The target was an 8-oxo-dGTP diphosphatase from Bacillota, a type of enzyme that hydrolyzes oxidized guanine nucleotides. Its binding site spanned several strands bearing hydrophobic and charged side chains, the neighboring loops and a largely polar helix.

Target sequence: MKSSNKIVVALKGVIVNEGRVLIVQRAKEDKIGGGTWECVGGKIEFGEELESALLREIKEEVGLSVTVEKLLYATTFKTDPTRQVVILTYLCSSDSSNAILSKEHSSFKWATKEQLRLLLSPEIITDFEKNNVFSIEVLN

Starting sequence of the 78-residue minibinder: QELSREEIREEALKELTELVDANEKSGSLDPEFQFRNGVTFEDVKRYKEKFEKGLPYTEEEFQKAVRTAAFFKKYYDI

A model of the two together, with the target as the first chain:
Amino acid sequence: MKSSNKIVVALKGVIVNEGRVLIVQRAKEDKIGGGTWECVGGKIEFGEELESALLREIKEEVGLSVTVEKLLYATTFKTDPTRQVVILTYLCSSDSSNAILSKEHSSFKWATKEQLRLLLSPEIITDFEKNNVFSIEVLN
Amino acid sequence: QELSREEIREEALKELTELVDANEKSGSLDPEFQFRNGVTFEDVKRYKEKFEKGLPYTEEEFQKAVRTAAFFKKYYDI
Repeated sequence: MKSSNKIVVALKGVIVNEGRVLIVQRAKEDKIGGGTWECVGGKIEFGEELESALLREIKEEVGLSVTVEKLLYATTFKTDPTRQVVILTYLCSSDSSNAILSKEHSSFKWATKEQLRLLLSPEIITDFEKNNVFSIEVLN
Repeated sequence: QELSREEIREEALKELTELVDANEKSGSLDPEFQFRNGVTFEDVKRYKEKFEKGLPYTEEEFQKAVRTAAFFKKYYDI
């Protein structure tokens, strides 16, 4: 029985307010991974519905109550030889830009499309390009 | 505060070591596994050894090792 390999599912939000996307910067104590920017989200817990899990993560990470609009894309990759992540990325809208960070992140930014291309981790940019995220109407 | 090149190497070594330790004894390790940047598990073991023992490496190797370590760190506890 193969008990050492695992698949995890994570939810991410492209959270839009006034044409800008909320991105968060990893805390400085992650020394080589610190300072990198990503979308808000996290791992689903056993028994959760997908959108409920995303709403929970967004509230925990940045203190926002958002509307989940639609699934933008799903992707998967191995994080190491024995672990695989499935990421479901949703479009979300927020009426408020008043983010309140958890301790896991050092900073946030409501980024323009151009700033997303400059700041997001390369693998995220690759996925956004592949799935035409930069072309969605609310960002243009 | 920016990290020095040596501090970056030391942190990368820490993560590469954890990556190797998490995977080295797996009976189901995919021998064709590659990170998105083409780095293999054998490459990771080689980068770990070079950083650990102070062996020479190219700038390309340094950057690949650091980016792979950062990627692993980012997604290990997602």

All structures and effects described here came from a structure prediction model rather than measurement, and real binding may differ. Mutations were always in the binder, and each variant was compared with the parent sequence, meaning the best design up to that point.

## Variant 1: F35R + Y76K

Binder Phe35 lay against target Asp80, and the backbone of binder Tyr76 hydrogen-bonded to target Arg83. Predicted affinity rose sharply, and this variant became the parent sequence.

The binder shifted its pose, and Arg35 formed a salt bridge with target Asp127 while resting against the like-charged target Lys130. Lys76 kept the backbone bond, and binder Asn23 and Asp30 gained hydrogen bonds to the target backbone at Thr79 and Lys78, respectively. Arginine probably suited this polar surface better than phenylalanine, although neither mutation was tested alone.

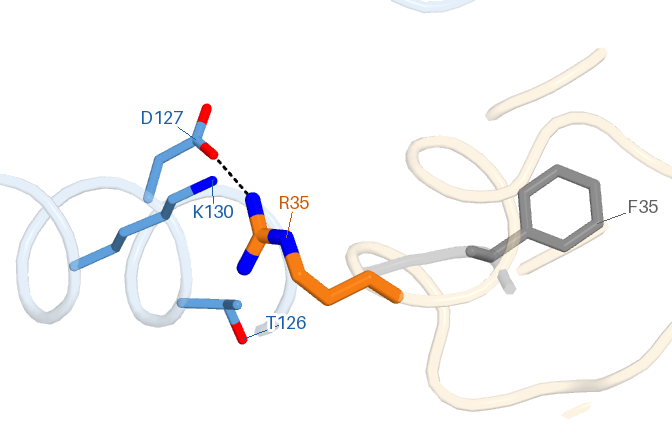
F35R near target Thr126, Asp127 and Lys130, with the old binder laid onto the new pose; close-ups show the old side chain in gray, the new one in orange and target residues in blue. Throughout, dashed lines are the polar contacts of just the one model drawn; some don't hold up in repeat predictions, and the text doesn't count them.

## Variant 2: N23M + Y75V

Binder Asn23 bonded to the backbone of target Thr79 and touched Asp80, while binder Tyr75 covered target Phe77, Val85 and Ile87. The pair was predicted to be harmful. Met23 could not keep the hydrogen bond, and Val75 touched target Phe77 and Thr79 but fell short of Val85 and Ile87. Either loss could have been responsible.

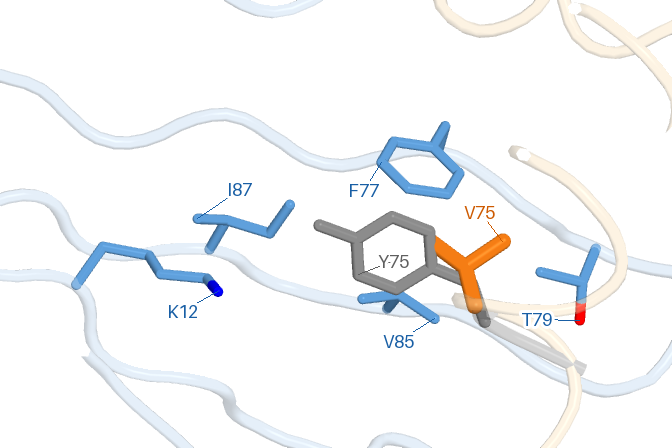
Y75V with target Lys12, Phe77, Thr79, Val85 and Ile87.

## Variant 3: A70Y

Binder Ala70, in the fourth helix, rested on target Ile32. Tyrosine left predicted affinity about the same. It reached target Arg26, Ile32 and Gly33 and hydrogen-bonded to Glu38, so there appeared to be room for a ring, but the extra contacts brought no clear benefit.

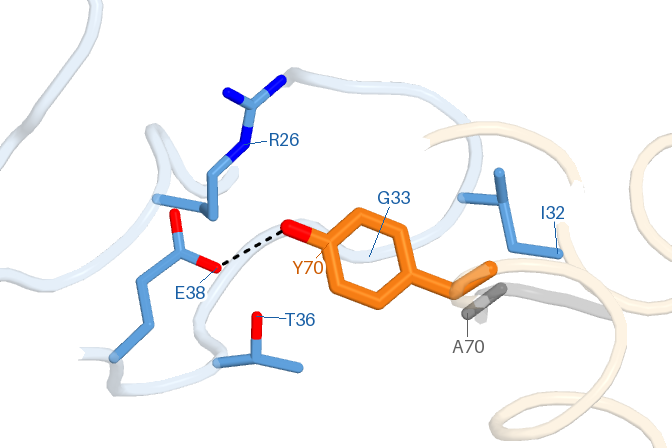
A70Y among target Arg26, Ile32, Gly33, Thr36 and Glu38.

## Variant 4: V20I

Val20, in the binder's first helix, had no lasting contact with the target. The mutation was predicted to be harmless. Ile20 also stayed off the interface, which probably explained why this conservative change mattered so little.

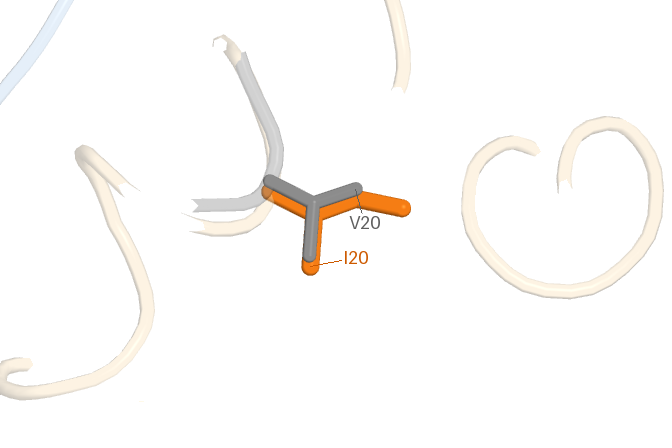
V20I, with no target residue near enough to draw.

## Variant 5: A69L

Binder Ala69 only grazed target Ile32. The leucine variant was expected to be a weaker binder. Leu69 made no better contact, and binder Asn23 and Glu32 lost interactions elsewhere. The added bulk may have disturbed how the binder's helices sat together.

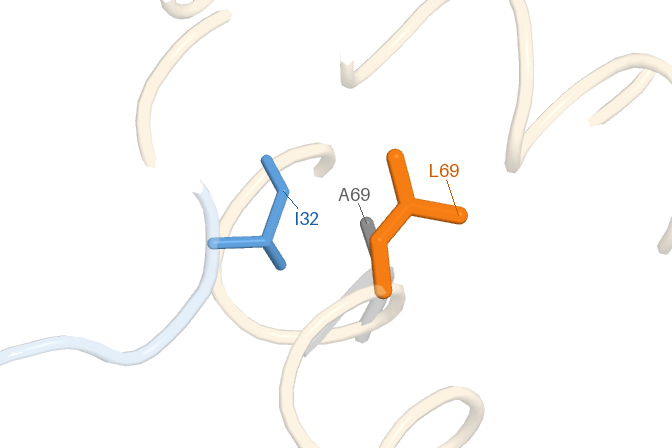
A69L beside target Ile32.

## Variant 6: E11V + S26W

Binder Glu11 leaned on target Lys31, and binder Ser26 brushed target Pro81. Predicted affinity was essentially unchanged. Val11 touched target Lys31 and Ile32, and Trp26 settled against Pro81, suggesting that added hydrophobic contact at these loop positions was worth little.

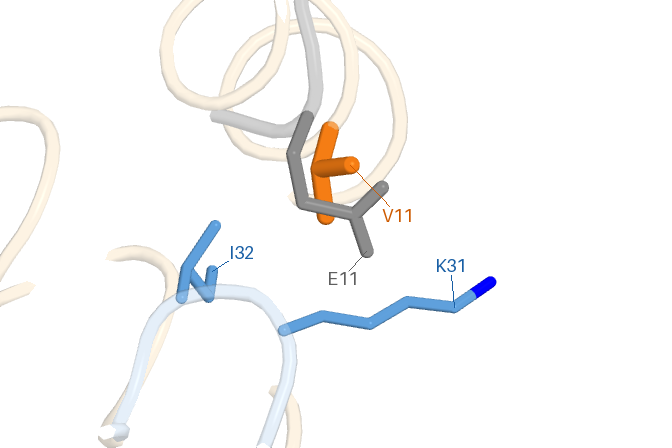
E11V with target Lys31 and Ile32.

## Variant 7: D30Y

Asp30, in a binder loop, lay against target Phe77 and Lys78 and hydrogen-bonded to the backbone of the latter. Predicted affinity fell steeply. Tyr30 touched both residues but lost the bond. A short carboxylate can accept a hydrogen bond from a strand's backbone, and the much longer tyrosine probably could not match that geometry.

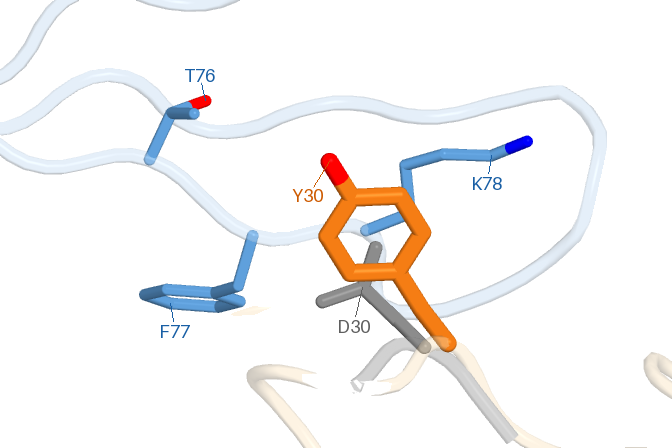
D30Y alongside target Thr76, Phe77 and Lys78.

## Variant 8: E11D + F71Y

Binder Glu11 contacted target Lys31, and binder Phe71 sat against target Phe77 and Glu123. Together the mutations were predicted to be harmful. Asp11 gained a bond to the backbone of target Ile32, and Tyr71 kept the ring's partners. However, binder Asn23 lost its contacts and binder Arg35 its salt bridge, which may have outweighed the gains.

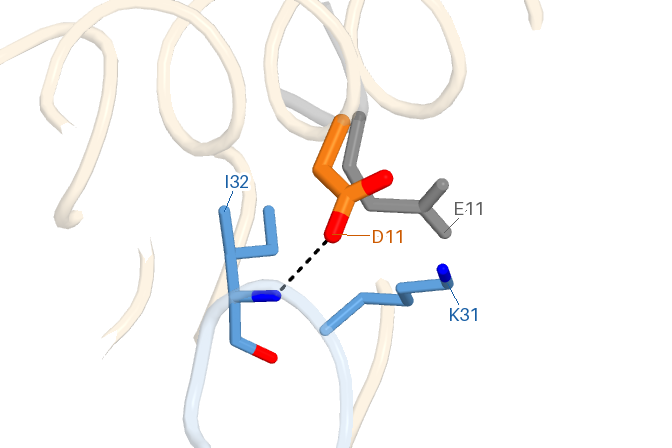
E11D next to target Lys31 and Ile32.

## Variant 9: L19F + Y75G

Binder Leu19 lightly touched target Thr79, while binder Tyr75 covered the hydrophobic strand patch and bonded through its backbone to target Arg83. This variant was expected to be a much weaker binder. Phe19 remained marginal, and Gly75 only skimmed target Val8 and Arg83. Losing the ring and placing flexible glycine in a helix were plausible costs, though L19F may have contributed.

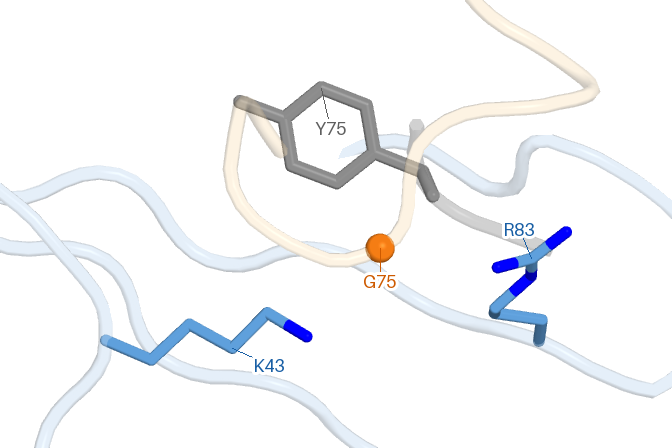
Y75G with target Lys43 and Arg83, the old binder laid onto the new pose.

## Variant 10: E32D

Binder Glu32 lay along target Thr76 and Phe77 and formed a salt bridge with Lys130, close to the target's like-charged Asp127. Shortening it lowered predicted affinity. Asp32 kept only the Phe77 contact, and binder Arg35 also lost its salt bridge. The charge was unchanged, so glutamate's reach probably held this network together.

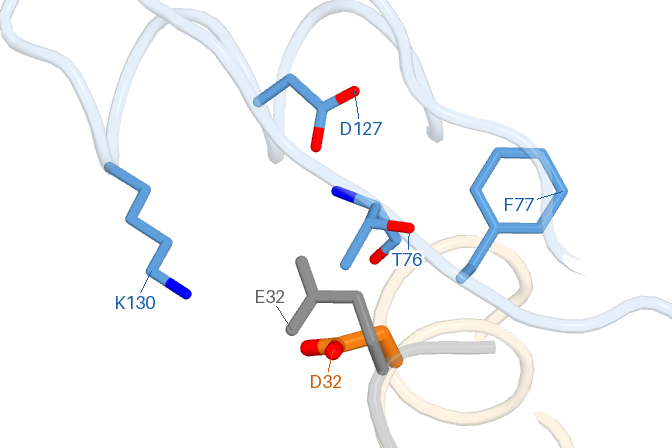
E32D with target Thr76, Phe77, Asp127 and Lys130.

## Variant 11: D30Y + K76M

Binder Asp30 bonded to the backbone of target Lys78, and the backbone of binder Lys76 to target Arg83. The combination was predicted to be very harmful. The binder could not be placed reliably, so its new contacts were unknown. D30Y had already been costly alone, leaving the effect of K76M unclear.

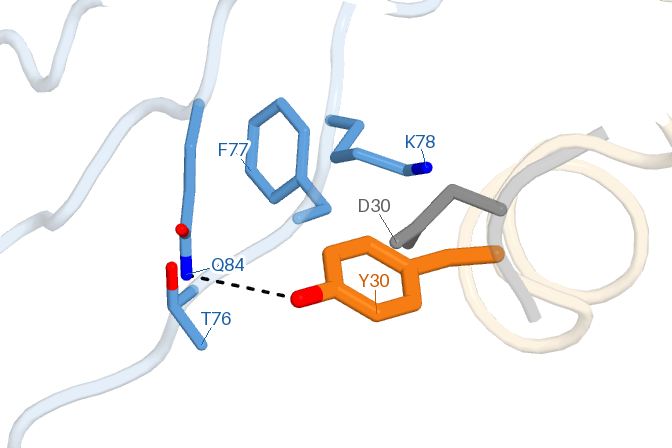
D30Y with target Thr76, Phe77, Lys78 and Gln84.

## Variant 12: L19F

Binder Leu19, at the fringe of the interface by target Thr79, was now mutated alone. Predicted affinity fell. Phe19 touched Thr79 just as lightly, so the contacts did not explain the result. The drop was smaller than in variant 9, suggesting that Y75G had carried a cost of its own.

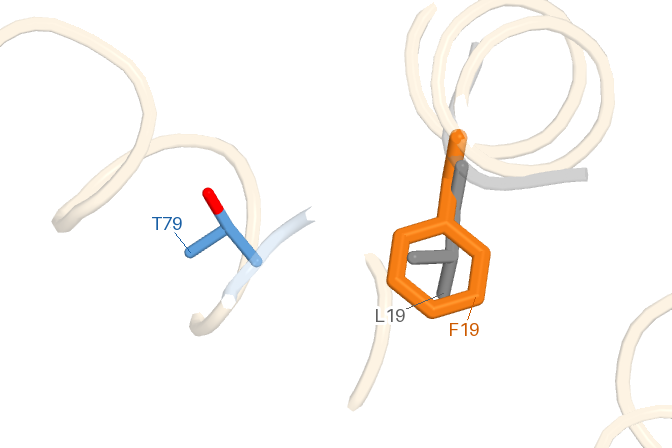
L19F near target Thr79.

## Variant 13: L3D + D30F

Binder Leu3 rested on target Lys31, and binder Asp30 held the target strand at Phe77 and Lys78. A much weaker binder was expected from this pair. Neither new residue kept a stable contact, and binder Asn23 and Glu32 lost interactions too. Phenylalanine could not supply Asp30's hydrogen bond, a likely cost given D30Y, but L3D may have shared the blame.

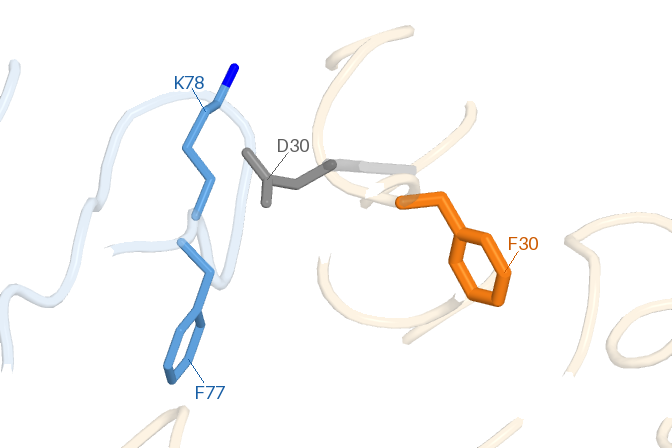
D30F with target Phe77 and Lys78.

## Variant 14: L19S + K73I

Binder Leu19 grazed target Thr79, and binder Lys73 lay on target Ile32. Predicted affinity dropped sharply. Ile73 kept its partner, but Ser19 had no lasting contact, and binder Asn23 and Phe72 lost their hold on Thr79. Taken with L19F, this hinted that leucine's shape supported the binder's own packing, although K73I was never isolated.

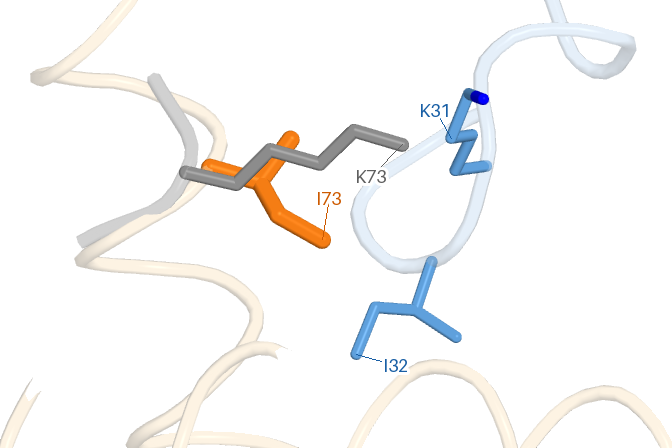
K73I beside target Lys31 and Ile32.

## Variant 15: F72Y

Binder Phe72 sat against target Thr79. Adding a hydroxyl was predicted to be harmless. Tyr72 made the same contact, presumably through the ring that both residues share.

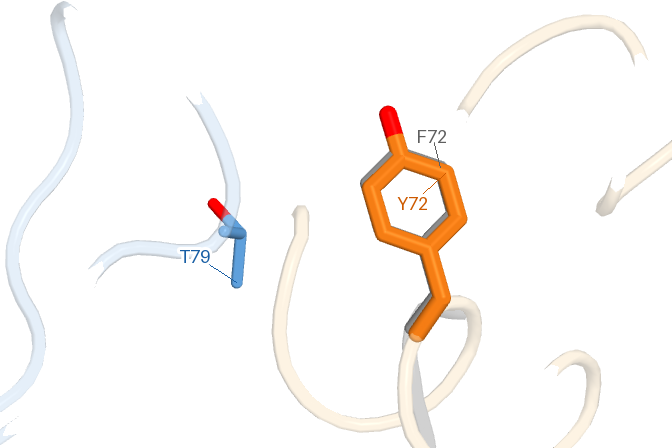
F72Y next to target Thr79.

## Variant 16: L3D + N23K

Binder Leu3 touched target Lys31, while binder Asn23 bonded to the backbone of target Thr79 and lay against Asp80. These mutations were predicted to be strongly harmful. Lys23 kept the bond without the Asp80 contact, and Asp3 came away from Lys31 despite their opposite charges. Position 3 may have depended on nonpolar contact with the lysine's carbon chain, but the two effects could not be separated.

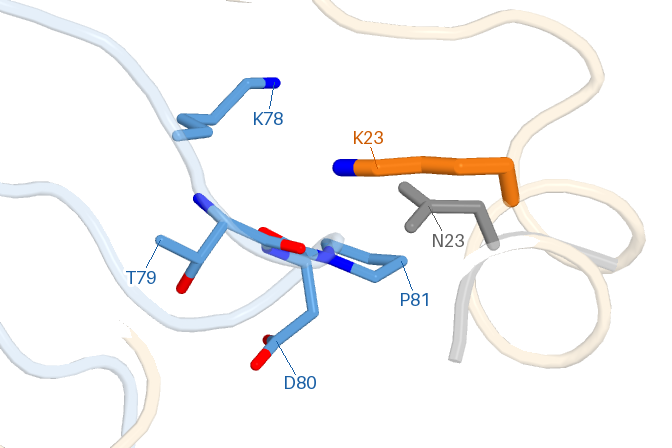
N23K with target Lys78, Thr79, Asp80 and Pro81.

## Variant 17: E32S + I78V

Binder Glu32 paired with target Lys130, and the binder's terminal Ile78 touched target Val8. There was a large fall in predicted affinity. Ser32 bonded to the backbone of target Lys78 but made no salt bridge, and Val78 lost Val8 while keeping its backbone bond to target Arg83. Both side chains may simply have been too short, and serine also lacked the charge.

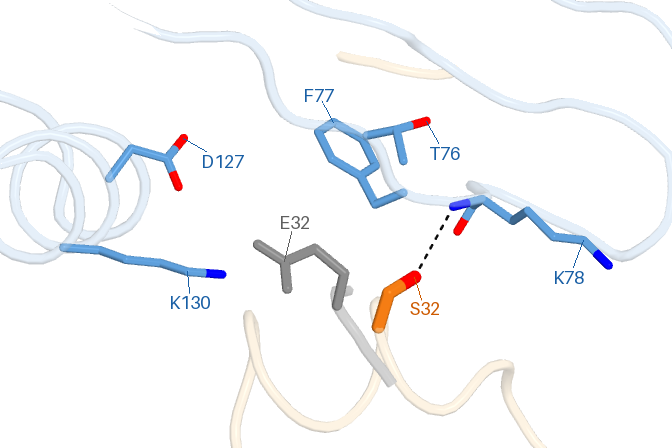
E32S with target Thr76, Phe77, Lys78, Asp127 and Lys130.

## Variant 18: A22G

Ala22, in the binder's first helix, pressed against target Asp80. Removing its methyl group was predicted to be helpful, and A22G joined the parent sequence. Gly22 only brushed target Asp80 and Pro81, while binder Arg36 gained contact with target Asp127. Glycine usually destabilizes helices, but here it may have eased a tight approach to the target.

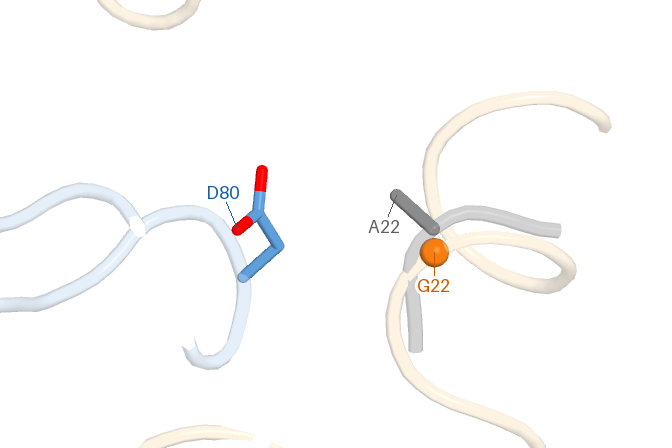
A22G beside target Asp80.

## Variant 19: L3F + R36K

In the new parent sequence, binder Leu3 skimmed target Lys31 and Ile32, and binder Arg36 touched target Glu123 and formed a salt bridge with Asp127. The variant was expected to be a stronger binder, and both mutations were kept.

Phe3 lay against target Glu29 and Lys31. Lys36 retained the salt bridge, hydrogen-bonded to target Thr75 and touched target Phe77. Fuller coverage of the loop, the new link to the strand or both could have accounted for the gain.

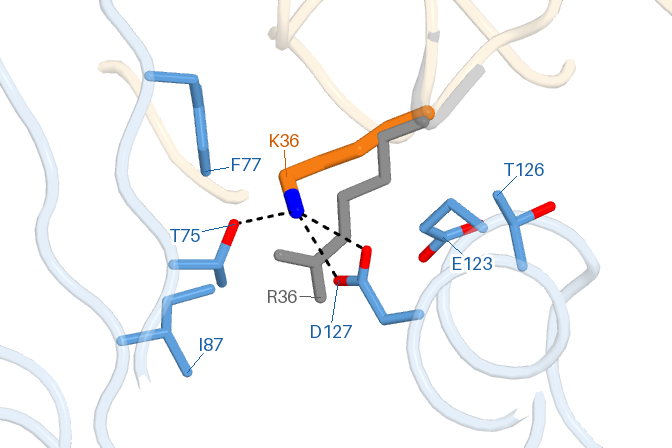
R36K among target Thr75, Phe77, Ile87, Glu123, Thr126 and Asp127.

## The final design and the target's preferences

Variant 19 was the best overall. It carried L3F + A22G + F35R + R36K + Y76K, its interface was modelled with confidence, and it was expected to be a much stronger binder than the starting design.

Final sequence: QEFSREEIREEALKELTELVDGNEKSGSLDPEFQRKNGVTFEDVKRYKEKFEKGLPYTEEEFQKAVRTAAFFKKYKDI

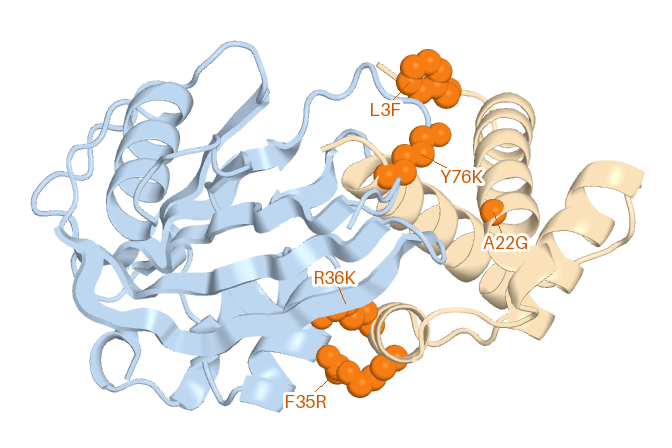
The final complex, with the target in pale blue, the binder in pale orange and side chains that differ from the start as orange spheres.

The predictions favored a binder that combined aromatic packing with hydrogen bonds to the target's backbone. Binder Tyr75 covered target Phe77, Val85 and Ile87, with binder Phe33 and Phe71 also gathered around Phe77. Short polar side chains, Asp30 and Asn23, bonded to the target backbone at Lys78 and Thr79, and the evidence was clearest for Asp30. The binder's C-terminal backbone held target Arg83.

Against the target's helix, long charged side chains were favored: binder Glu32 for target Lys130, and binder Arg35 and Lys36 for target Asp127. Glycine was preferred to alanine at binder position 22, and the best design had a large hydrophobic residue at position 3, although changes at 3, 35, 36 and 76 were only tested in pairs.

The predictions argued against aromatic residues at binder position 30, shorter side chains at 32 or 75, added bulk at 69 and replacement of Leu19, and less directly against aspartate at 3. Larger side chains at 20, 26, 70 and 72 were tolerated but brought no predicted gain.